The target was a HEPN domain-containing protein from Pedobacter, possibly a single domain of it.

Target sequence: MIFSKEKVKLQKISASLAAIQLFNQVSLLVLNDGFVEYAKIIRVLFKMKPNVFANLYNYDLAEIRSHKRAVKEDFADETQQRNFILYKDAVMHAIESANEYITDYTEF

Starting minibinder: SITDEIYDILNATNDLLKGYESEEFYKFIEYIGELYEALEELENSDDDDDSEEMEESLLKFAKKAYKEAERLVEEAENQ

A model of the two together, with the target as the first chain:
């Protein structure tokens, strides 16, 4: 199945991010690394099928970048804890959306 | 900041291009993505002597990209 390797990678990223419970230096590194790996996967998908994955490549990545920029490294601050949760949720939602795009494309 | 301004311009450029699906627009969307990546690499660099020069260059490219996106959309809507 085309893109099956990318789908597996996306699922692994989602699992590692779902395990995050606290906002701290380690979990922020994990989330940032997960986003970088997600972005690499989306670039591959877009280059292979730009008409299918353009929204993921451009609009969804831009939204996640906005959430990432909002997070400041003040781990005890409740606003920053909320910003971290929004960033994490944005990445995980984007992974779910990317899996839906792959499923829709490969079933036809 | 200059980097915030660059992000704002690239986001606005993205918004102009939303909904267009020709090969010309996809090639331009790829270029916009490369500008985002360059900006992210710049932000991850702590002690680059060229960072101000790179910021000014990316700002110029972002402004040109926005104007080109406006022109592409206008041409598409007039044809």

All structures and all gains or losses in binding were computed predictions, and none was checked by experiment.

In round 1, Ile32→Ser, in the binder's second helix, gave a design expected to be a stronger binder than the starting one. Neither side chain made steady contact with the target, so any effect was presumably indirect. Elsewhere, binder Tyr7 and the Gly19 backbone gained hydrogen bonds to target Lys68 and Tyr59, respectively, and binder Asp8 formed a salt bridge with target Arg69. Binder Tyr26 lost contact with target Asn51, and binder Glu30 lost its salt bridge to target Arg43. This variant became the reference.

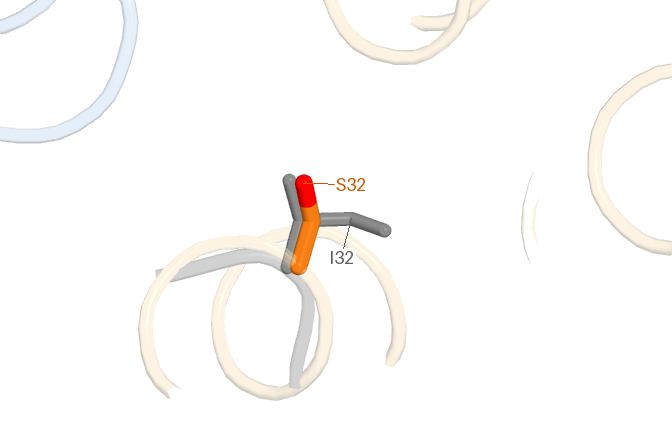
Ile32→Ser, with the old binder superimposed on the new pose and no target residue near enough to draw; close-ups show old side chains in gray, new ones in orange and target residues in blue. In every panel, a dashed line is a polar contact in that particular model; the text counts only contacts that most of the models share.

Round 2 tested Glu30→Trp, also in helix 2, and a weaker binder was expected. The glutamate had rested against target Arg43 and Lys47, with a backbone hydrogen bond to target Tyr57. Tryptophan kept these contacts and added target Phe46, but the three polar interactions gained in round 1 disappeared. The extra nonpolar surface apparently did not make up for removing a negative charge beside two basic residues.

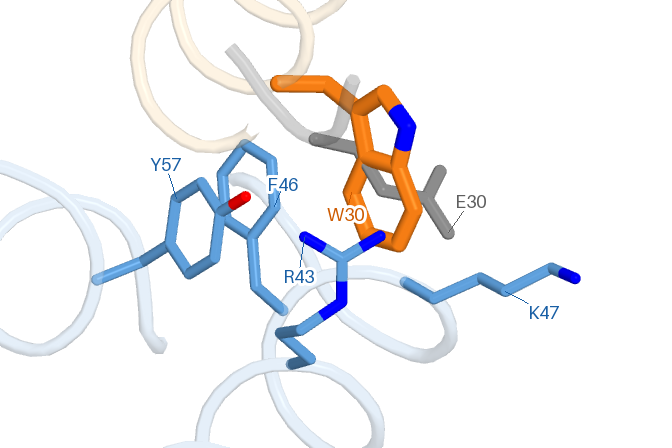
Glu30→Trp with target Arg43, Phe46, Lys47 and Tyr57.

Glu30→Lys, in round 3, was expected to be a much weaker binder than the reference. Lysine lay against target Phe46 alone, giving up Arg43, Lys47 and Tyr57, and the round 1 gains were again lost. Repulsion from the two positive target side chains was a likely cause.

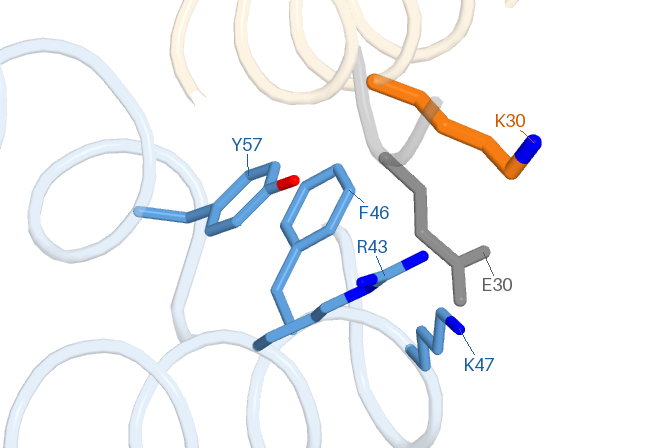
Glu30→Lys with target Arg43, Phe46, Lys47 and Tyr57.

With Glu30→Ala in round 4, the expectation was a weaker binder. Alanine only grazed target Phe46 and Tyr57, and the same three polar interactions disappeared. A methyl group offered neither the reach nor the charge to engage target Arg43 and Lys47, which probably explained the decline.

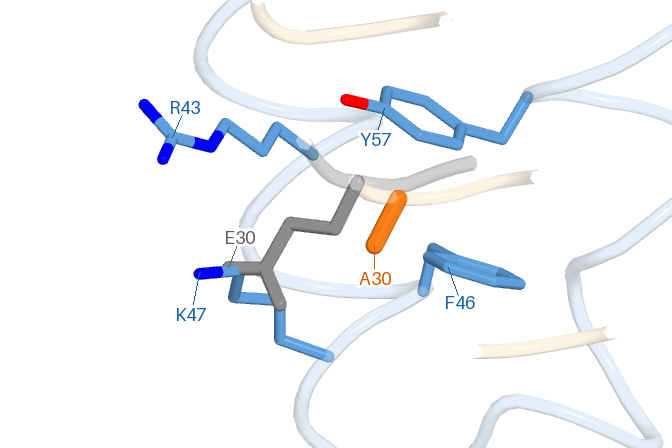
Glu30→Ala with target Arg43, Phe46, Lys47 and Tyr57.

Round 5 introduced Asp8→Phe in helix 1, giving what was expected to be a far weaker binder. The aspartate had formed a salt bridge with target Arg69, which an uncharged ring could not replace. The variant could not be placed reliably on the target, so its own contacts were unknown.

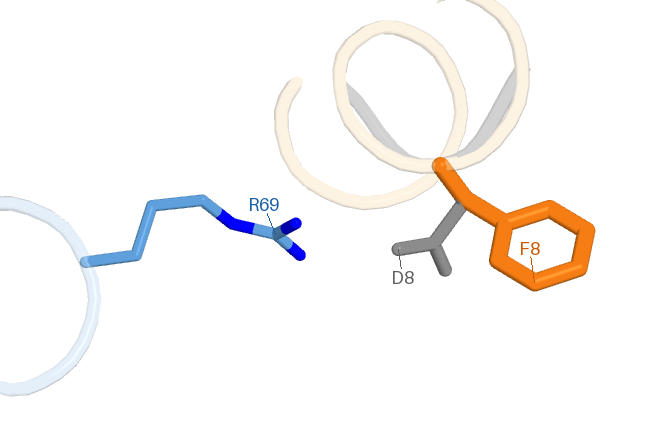
Asp8→Phe, overlaid on the reference pose, with target Arg69.

Glu34→Ala, in helix 2, was expected in round 6 to make a much weaker binder. Glutamate had both packed against target Arg43 and paired with its charge. No dependable complex emerged for the variant. Truncation would be expected to remove both interactions, so this round could not distinguish their contributions.

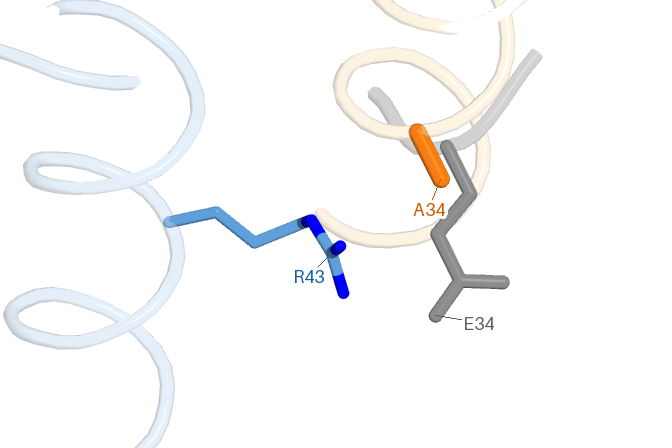
Glu34→Ala, overlaid on the reference pose, with target Arg43.

In round 7, Glu30→Asp produced a design expected to be a far weaker binder, and its position on the target was uncertain. Aspartate kept the charge but was one methylene shorter, perhaps too short to reach target Arg43 and Lys47 as glutamate had. Reach alone could not explain why it fared worse than alanine, although aspartate's poor helix-forming tendency may have contributed.

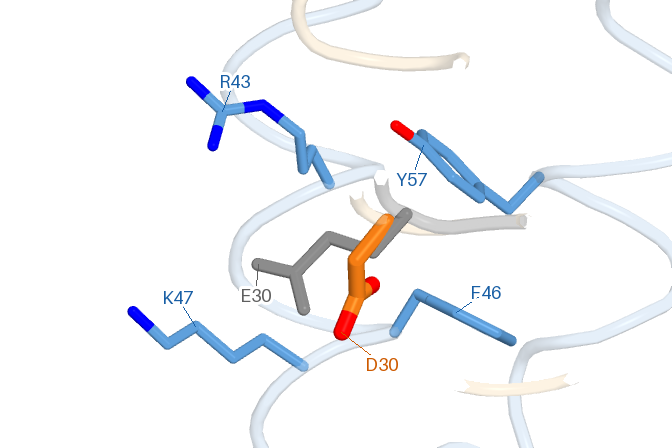
Glu30→Asp, overlaid on the reference pose, with target Arg43, Phe46, Lys47 and Tyr57.

Round 8 made Lys18→Met in the loop between the first two helices, and the result was expected to be a stronger binder. Both side chains packed against target Tyr59, but methionine presented an uncharged, flexible surface that plausibly suited the aromatic ring better. Binder Glu37 gained contact with target Ala39, while the hydrogen bond from the binder's Gly19 backbone to Tyr59 was lost. The new reference carried Ile32→Ser + Lys18→Met.

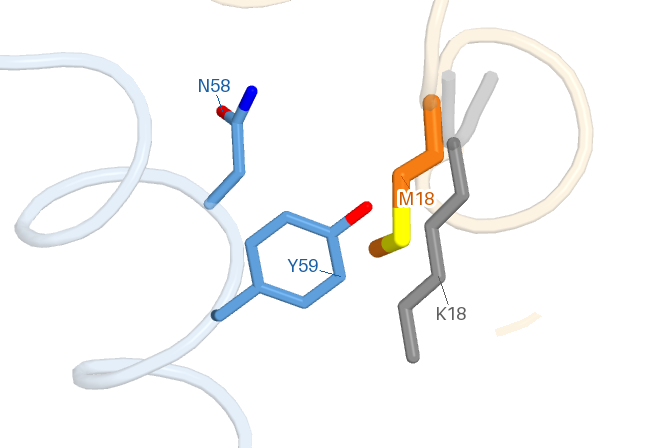
Lys18→Met with target Asn58 and Tyr59.

For Tyr36→Lys, in helix 2, round 9 pointed to a much weaker binder. The tyrosine had lain against target Arg65, and aromatic rings often pair well with arginine's flat, charged end. Lysine removed the ring and presumably set like charges close together, though the model was too uncertain to show this.

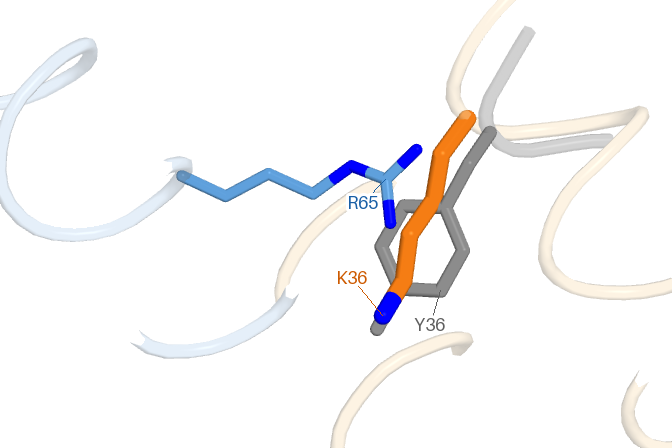
Tyr36→Lys, overlaid on the reference pose, with target Arg65.

Round 10 tested Glu34→Met, which was expected to be a stronger binder than the reference. Methionine gave up the salt bridge to target Arg43 but still packed against that residue, and binder Glu37 lost its contact with target Ala39. Together with the alanine result, this suggested that a long side chain covering Arg43 mattered more here than charge. The mutation was carried forward, making the reference Ile32→Ser + Lys18→Met + Glu34→Met.

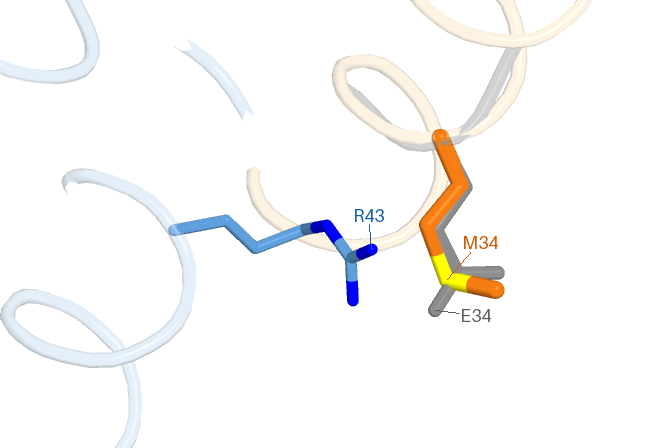
Glu34→Met with target Arg43.

Glu30→Asn followed in round 11 and was expected to be a far weaker binder. In the current reference, Glu30 packed against target Arg43 and Lys47 and formed salt bridges with both. Asparagine, short and neutral, could not form those bridges, and no reliable arrangement was found. Like aspartate, it also tends to destabilize helices, a possible reason both did worse than alanine.

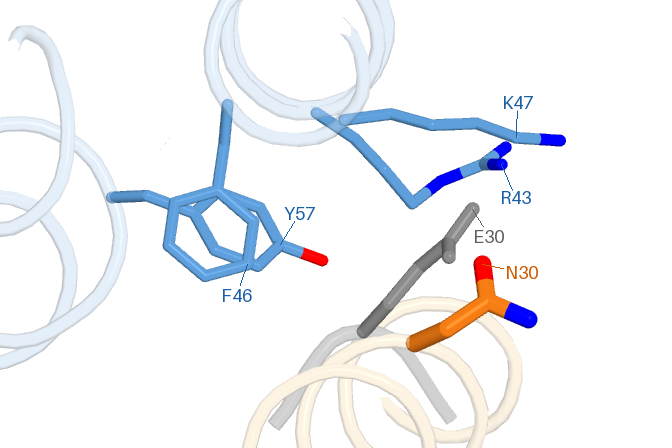
Glu30→Asn, overlaid on the reference pose, with target Arg43, Phe46, Lys47 and Tyr57.

In round 12, Glu41→Ile, farther along helix 2, was expected to give a much weaker binder. Glutamate had touched target Val36 and formed a salt bridge with target Lys40. Isoleucine might have suited the valine but could not pair with the lysine, which suggested that the charge mattered. The variant's placement remained unresolved.

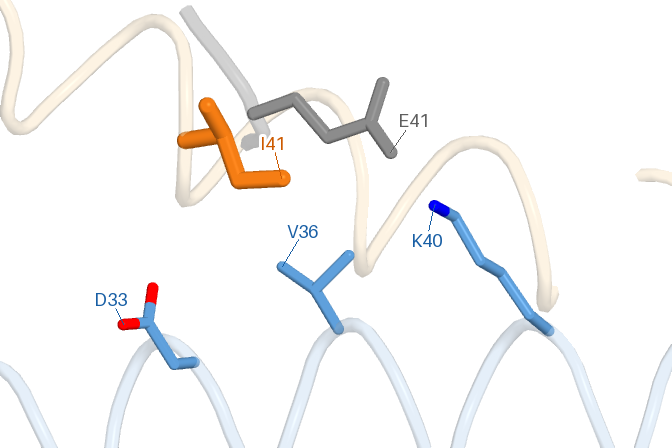
Glu41→Ile, overlaid on the reference pose, with target Asp33, Val36 and Lys40.

Round 13 examined Asp4→Ile, near the start of helix 1, with a far weaker binder expected. Asp4 had joined binder Asp8 in forming salt bridges to target Arg69. The nonpolar replacement yielded no trustworthy complex, implying that Asp8 alone was not enough at this end of the interface.

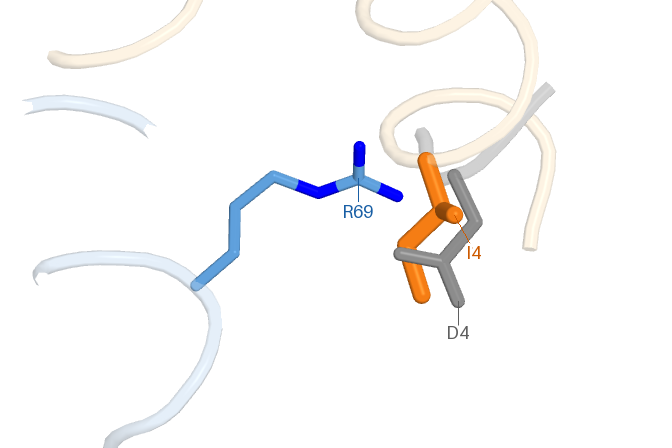
Asp4→Ile, overlaid on the reference pose, with target Arg69.

Met34→Phe, in round 14, was expected to be a much weaker binder than the reference. Methionine had packed against target Arg43, whereas the phenylalanine variant could not be positioned with confidence. Hydrophobicity alone therefore seemed insufficient. The site appeared to suit a long, flexible chain such as methionine or glutamate, with alanine too small and a rigid ring the wrong shape.

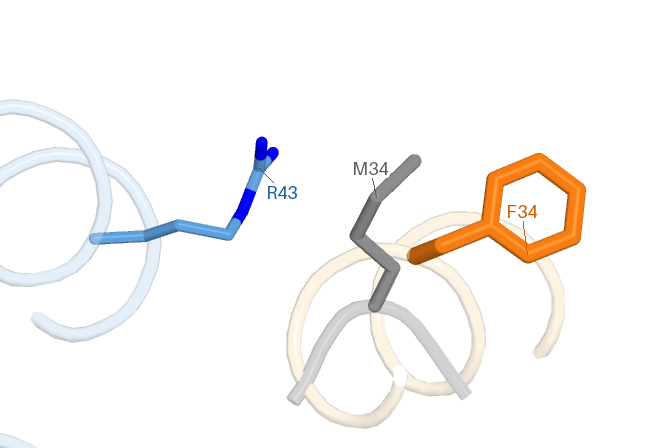
Met34→Phe, overlaid on the reference pose, with target Arg43.

After Glu37→Asp in round 15, the design was expected to be a far weaker binder. This helix 2 glutamate had rested against target Lys40 and Arg43 and formed a salt bridge with the latter. The variant's binding mode was uncertain, but as at position 30, keeping the charge on a shorter side chain apparently did not suffice.

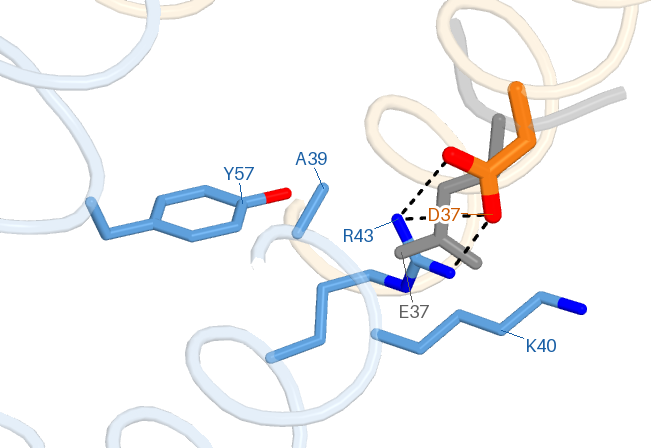
Glu37→Asp with target Ala39, Lys40, Arg43 and Tyr57.

Round 16 tested Tyr7→Ser in helix 1, and a much weaker binder was expected. Tyrosine had hydrogen-bonded to target Lys68 while packing against target Arg69. Serine retained a hydroxyl but probably lacked the length and surface for either role, and the prediction settled on no reliable complex.

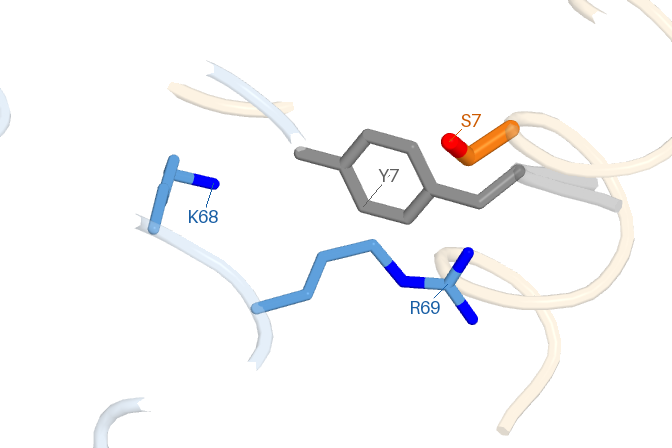
Tyr7→Ser, overlaid on the reference pose, with target Lys68 and Arg69.

Asp4→Glu, in round 17, was expected to make a far weaker binder. The salt bridge to target Arg69 dwindled to a glancing contact, and the binder shifted on the target. Since isoleucine had also fared poorly, this position seemed to need both a negative charge and aspartate's shorter geometry.

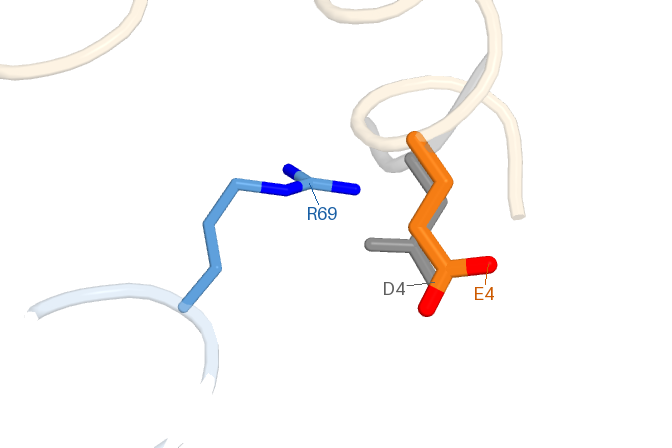
Asp4→Glu with target Arg69.

The best design was the round 10 reference, Ile32→Ser + Lys18→Met + Glu34→Met. Its interface was modelled with confidence, and it was expected to be a much stronger binder than the starting design.

Final sequence: SITDEIYDILNATNDLLMGYESEEFYKFIEYSGMLYEALEELENSDDDDDSEEMEESLLKFAKKAYKEAERLVEEAENQ

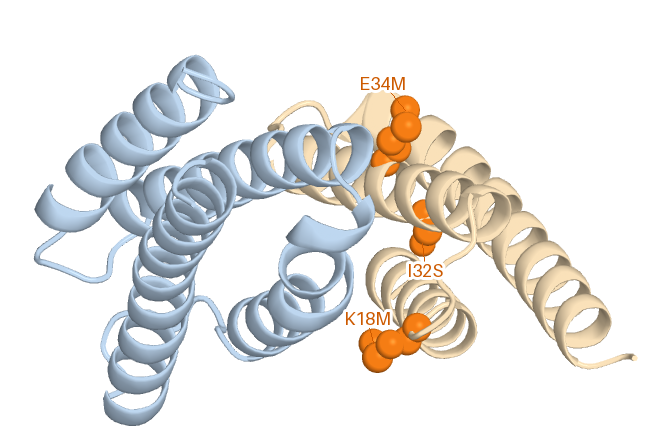
The final complex, with the target in pale blue, the binder in pale orange and side chains differing from the start as orange spheres.

Overall, the predictions favored acidic binder side chains of the appropriate length facing the target's basic residues: aspartate at 4 and 8 for Arg69, glutamate at 30 for Arg43 and Lys47, at 37 for Arg43, and at 41 for Lys40. They also favored binder Tyr7 against target Lys68 and Arg69, binder Tyr36 against target Arg65, methionine at 18 and 34 against target Tyr59 and Arg43, respectively, and serine at the noncontacting position 32. Binder Asn14, Tyr26, Ile29, Glu40, Glu43 and Asn44 also contacted the target but were not varied. The predictions disfavored lysine beside the target's positive charges, nonpolar replacements for the acids at 4, 8, 30 and 41, serine at 7, alanine or phenylalanine at 34, and even the seemingly conservative exchanges of aspartate and glutamate at 4, 30 and 37.